# Reading the interface between a nanobody and a PemK/MazF toxin

The nanobody studied here covers a stretch of β-strand, an adjoining helical segment and nearby loops on its target, a PemK/MazF family toxin from a type II toxin-antitoxin system. This surface mixes accessible backbone with aromatic, aliphatic and charged side chains. Every structure and every verdict on binding below comes from computation, not from experiment.

Target sequence: MKGDIVFVRFPYTDMTNAKPRPALVLHEEKDEVVLAYISSRVPIVPTKTDVLVLRSDSFFEATGLKRDSVIKLSVLATLKKWFIEGLFGEADGTLRHEINTKLALCYRL

Starting nanobody: QLQLVESGGGLVQAGGSMRLSCAASRNVWRVRVGWHRQAPGKQRELVAKIVIDLTFYADSVKGRFTISRDNTKNTVYLQMNSLKVEDTAVYYCAALIVAGGRTYWGQGTQVTVSS

Residues are numbered sequentially along each chain, not by an antibody scheme. In the starting model, the binder's CDR1 hydrogen-bonds to the target strand at E85 and L87, CDR2 reaches the target's helical K81 and W82, and CDR3 lies against target F7, E85 and F88. Each variant makes one replacement in the running best, initially the starting nanobody, and is compared with it.

## 1. R30F

R30F, in CDR1, scores far below the starting design. The arginine rests against target L87, pairs with it backbone to backbone, and hydrogen-bonds to the backbone of target F88. The variant has no reliable pose, so its contacts are unknown, but a phenyl ring plausibly cannot replace arginine's polar interactions.

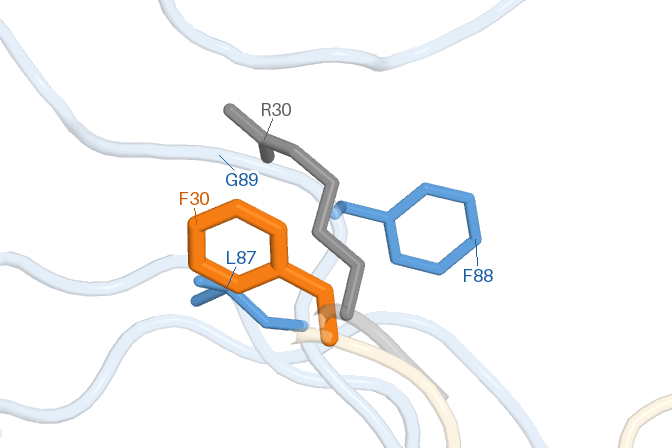
R30F, laid onto the earlier design's pose, with the old side chain in gray, the new one in orange and target L87, F88 and G89 in blue. Dashes in these pictures mark polar contacts in a single prediction; the text follows the consensus of the predictions, so the two can differ.

## 2. F56E

Predicted affinity falls sharply with F56E, in CDR2. The phenylalanine lies against target K81 and W82, whereas the glutamate variant cannot be placed with confidence. An acid beside a lysine may look attractive, but it probably cannot repay the loss of a broad nonpolar face.

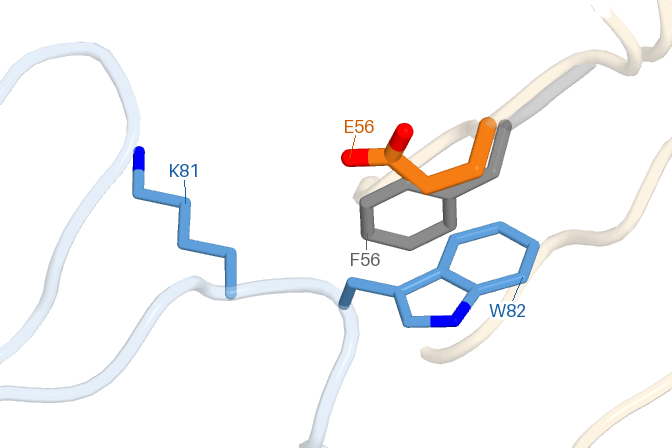
F56E beside target K81 and W82.

## 3. I52V

I52V, also in CDR2, is predicted to be severely damaging. Isoleucine presses against target L87, and with valine no dependable pose emerges. Only one carbon is removed, which suggests that this hydrophobic contact is sensitive to reach.

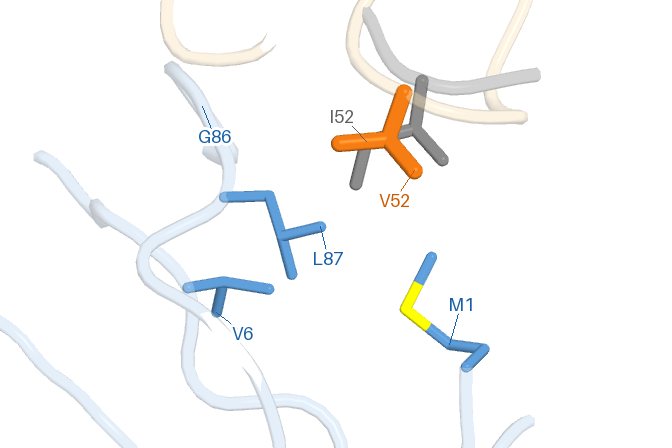
I52V with target M1, V6, G86 and L87.

## 4. L96H

The CDR3 replacement L96H is expected to hurt badly. Leucine sits against target E85, while histidine leaves the binding arrangement uncertain. A rigid, polar ring may fit poorly in a space that suits an aliphatic side chain, even next to an acid.

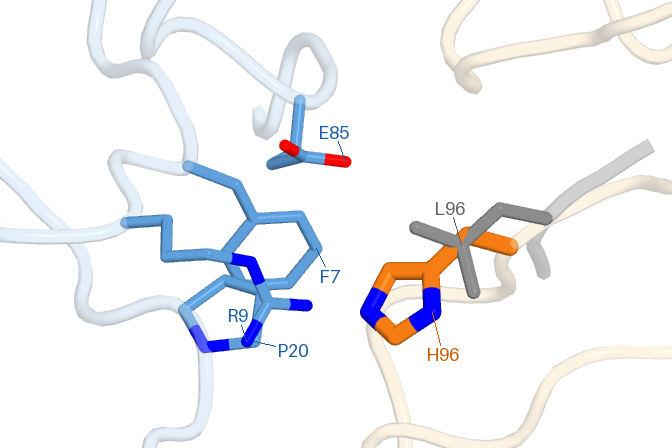
L96H among target F7, R9, P20 and E85.

## 5. V98G

V98G is predicted to be tolerated, scoring about level with the running best. This CDR3 valine contacts target F7 and F88. Glycine only grazes F7, but binder A99 now settles against that ring, perhaps compensating. With no clear gain, valine stays.

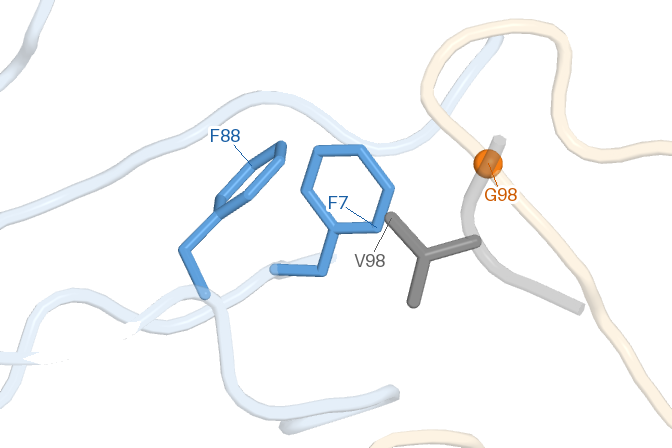
V98G next to target F7 and F88.

## 6. F56W

F56W scores below the running best. Tryptophan keeps an aromatic ring where phenylalanine meets target K81 and W82, yet the model gives no trustworthy pose. The larger ring may be hard to accommodate, although it costs less than glutamate does.

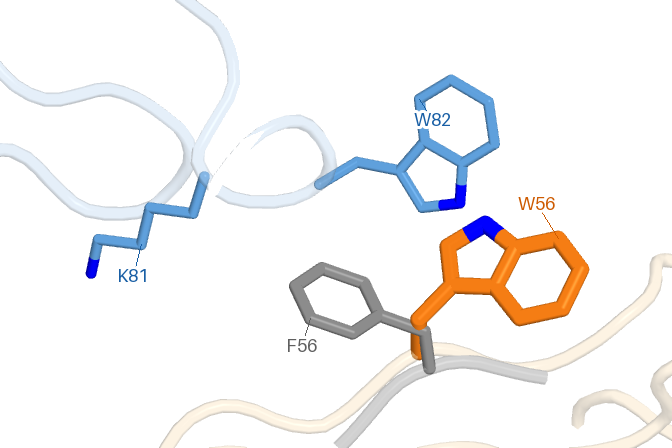
F56W beside target K81 and W82.

## 7. A99P

Predicted affinity rises with A99P, in CDR3. Alanine has no lasting contact with the target, and proline merely brushes target F7. So light a touch explains little, but proline restricts the backbone and may hold the loop in a useful shape. This variant becomes the running best.

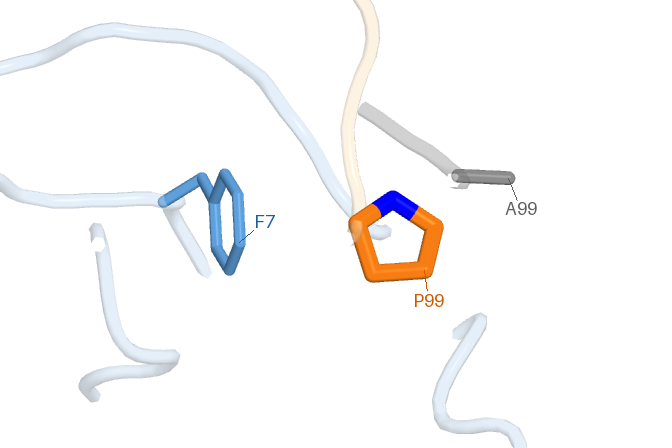
A99P near target F7.

## 8. L54F

L54F, in CDR2, is expected to hurt. Leucine leans on target K81, and the phenylalanine variant has no well-defined placement. Both side chains are hydrophobic, so shape or bulk is the likelier problem.

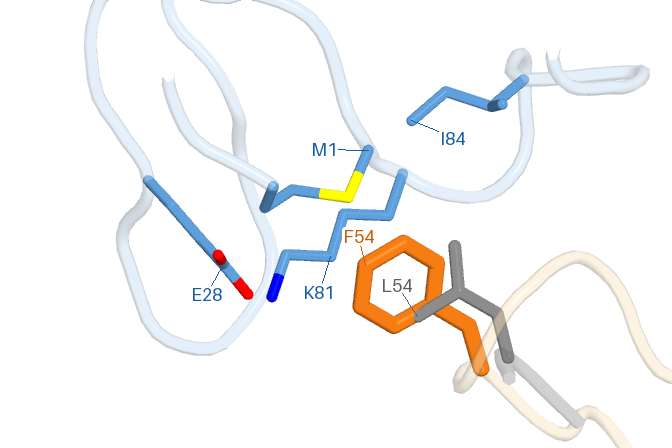
L54F with target M1, E28, K81 and I84.

## 9. P99I

With P99I, predicted affinity falls. Proline's light touch on target F7 gives way to isoleucine packing against target K66. That a fuller contact does not help fits the idea that proline contributes through loop shape, and proline is retained.

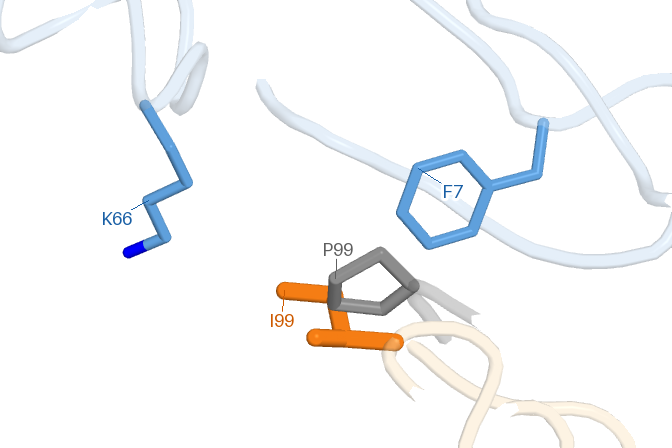
P99I with target F7 and K66.

## 10. L54S

L54S scores far below the running best. Serine replaces the leucine that meets target K81, and the complex can no longer be modelled confidently. The penalty exceeds that of phenylalanine, suggesting that losing nonpolar surface here is worse than enlarging it.

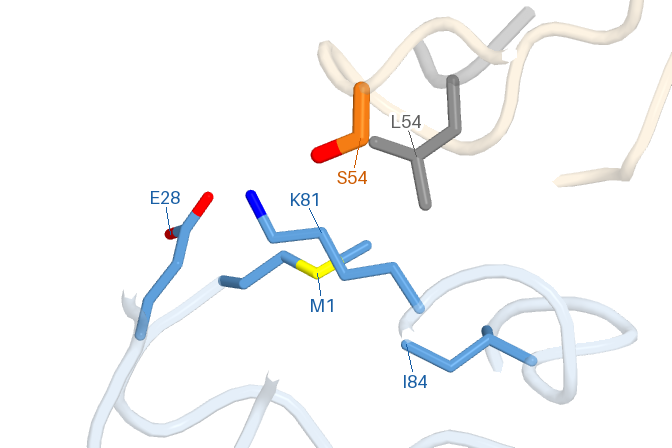
L54S among target M1, E28, K81 and I84.

## 11. F56M

F56M is predicted to be highly damaging. No reliable pose shows whether methionine keeps the contacts with target K81 and W82. Hydrophobicity alone appears insufficient, perhaps because a flexible chain cannot reproduce a flat ring.

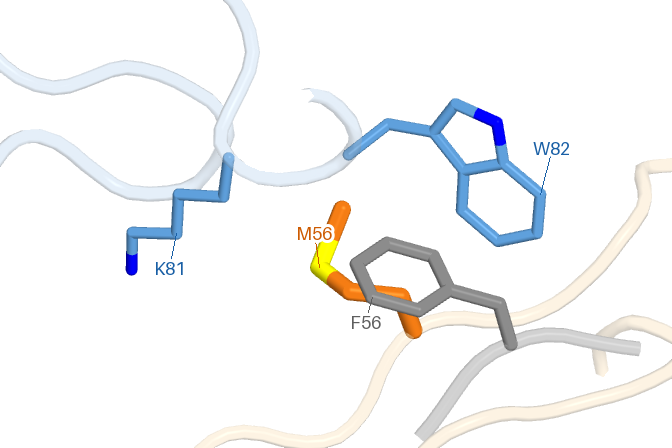
F56M beside target K81 and W82.

## 12. G100N

G100N, in CDR3, scores above the running best. Neither glycine nor asparagine makes steady contact with the target. Elsewhere, binder R32 comes close to target R9, a pairing of like charges that would normally be unfavorable. The contacts do not explain the gain, but G100N is carried forward with A99P.

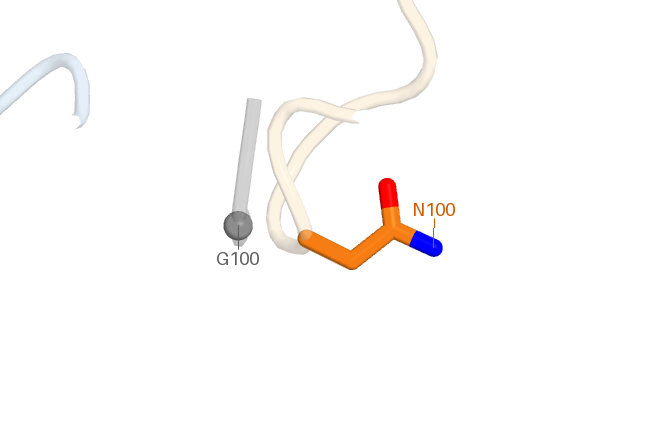
G100N, with no target residue close enough to be drawn.

## 13. V31D

V31D, in CDR1, is predicted to be strongly advantageous. Valine skims target E85 and G86, and aspartate skims only E85. The larger changes lie elsewhere: binder V51 gains packing against target G86, and binder V98 against target G86 and L87, while binder L96 loses its contact with target E85.

Aspartate is unlikely to be attracted to a glutamate, so the benefit is probably indirect, perhaps through better seating of the loops along the strand. V31D joins the running best.

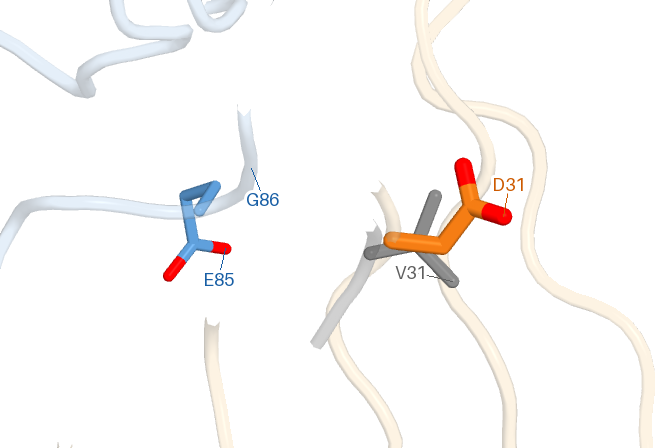
V31D near target E85 and G86.

## 14. L54W

L54W lowers predicted affinity. In the running best, leucine contacts target M1, K81 and I84. Tryptophan reaches the same residues, but binder V51 loses its packing against target G86. Extra bulk may disturb the neighboring fit, which would also agree with the phenylalanine result.

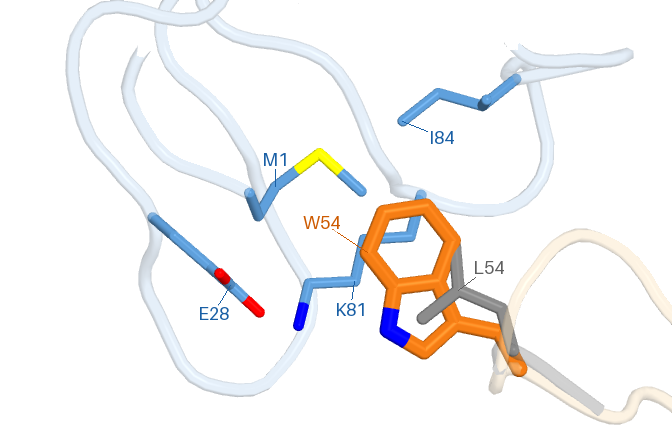
L54W with target M1, E28, K81 and I84.

## 15. F56I

F56I is expected to hurt greatly. Phenylalanine spans target K81 and W82, whereas isoleucine keeps only W82, and the binder's framework residue L46 loses its own contact with W82. Taken with glutamate, methionine and the milder penalty for tryptophan, this suggests a site that prefers an aromatic ring of phenylalanine's size.

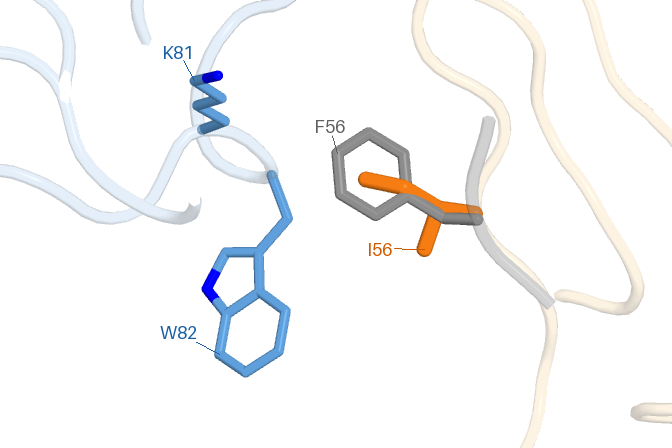
F56I beside target K81 and W82.

## 16. R32Q

R32Q, in CDR1, scores below the running best. Glutamine preserves the backbone hydrogen bond and packing with target E85 but, being neutral, cannot keep arginine's salt bridge. Binder K49 also loses its salt bridge to that glutamate, while binder L96 regains contact with it. Packing around target E85 seems a poor substitute for complementary charge.

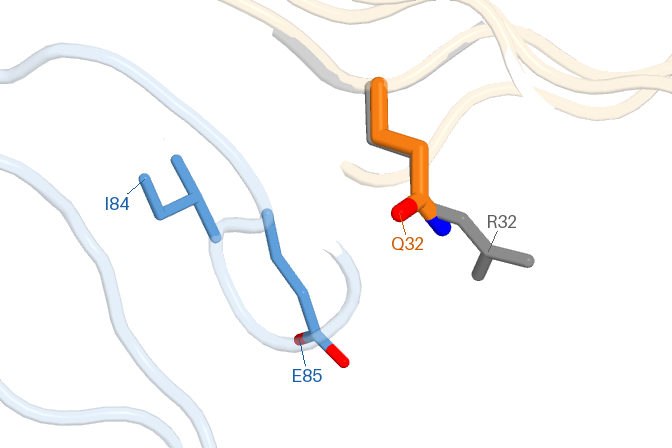
R32Q next to target I84 and E85.

## 17. P99D

P99D is predicted to be damaging. In the current running best, proline rests against target K66 and F88. Aspartate keeps the K66 contact and adds a salt bridge to it, but gives up F88. Elsewhere, binder R30 gains a hydrogen bond to the backbone of target L87, binder L96 meets target E85, and binder L54 parts from target M1. The new polar contacts apparently do not make up for proline's packing or rigidity, so proline stays.

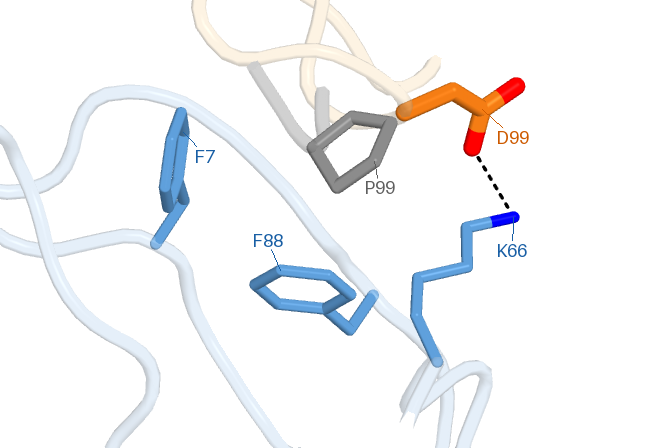
P99D with target F7, K66 and F88.

## The best design

The best design is variant 13, which carries V31D/A99P/G100N. It scores far above the starting nanobody, and its interface is modelled with confidence.

Final sequence: QLQLVESGGGLVQAGGSMRLSCAASRNVWRDRVGWHRQAPGKQRELVAKIVIDLTFYADSVKGRFTISRDNTKNTVYLQMNSLKVEDTAVYYCAALIVPNGRTYWGQGTQVTVSS

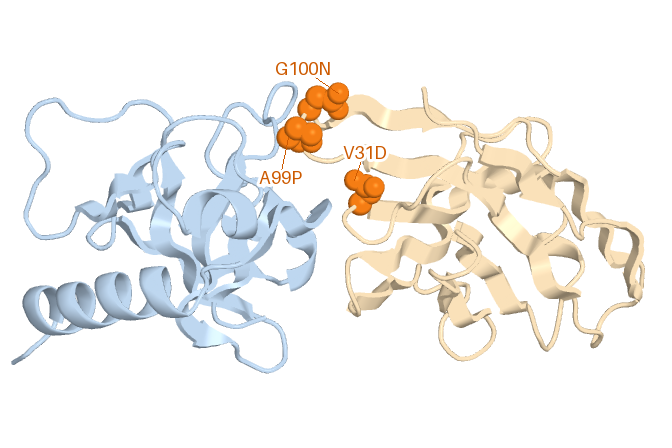
The whole final complex, with the target in pale blue, the binder in pale orange and the side chains that differ from the start as orange spheres.

## What this target wants from a binder

Along the target strand, the predictions favor backbone pairing supported by positive side chains. Binder R30 pairs with target L87 and binder R32 with target E85, whose charge is met by both R32 and binder K49. Aliphatic side chains complete the fit: isoleucine at binder position 52 against target L87, and leucine at position 96, which ends up against target F7. Binder V98 also packs here, although glycine is tolerated in the starting background.

Around the target helix, the predictions favor closely sized hydrophobic groups: phenylalanine at binder position 56 against target K81 and W82, and leucine at position 54 against target M1, K81 and I84. At the binder's margins they favor D31, P99 and N100, whose benefits may be largely indirect.

The replacements to avoid in the binder, by these predictions, are a nonaromatic or oversized residue at 56, a small polar or aromatic one at 54, a shorter chain at 52, histidine at 96, and the loss of arginine at 30 or 32. Trading proline at 99 for another contact is also expected to hurt, even when that contact is a salt bridge.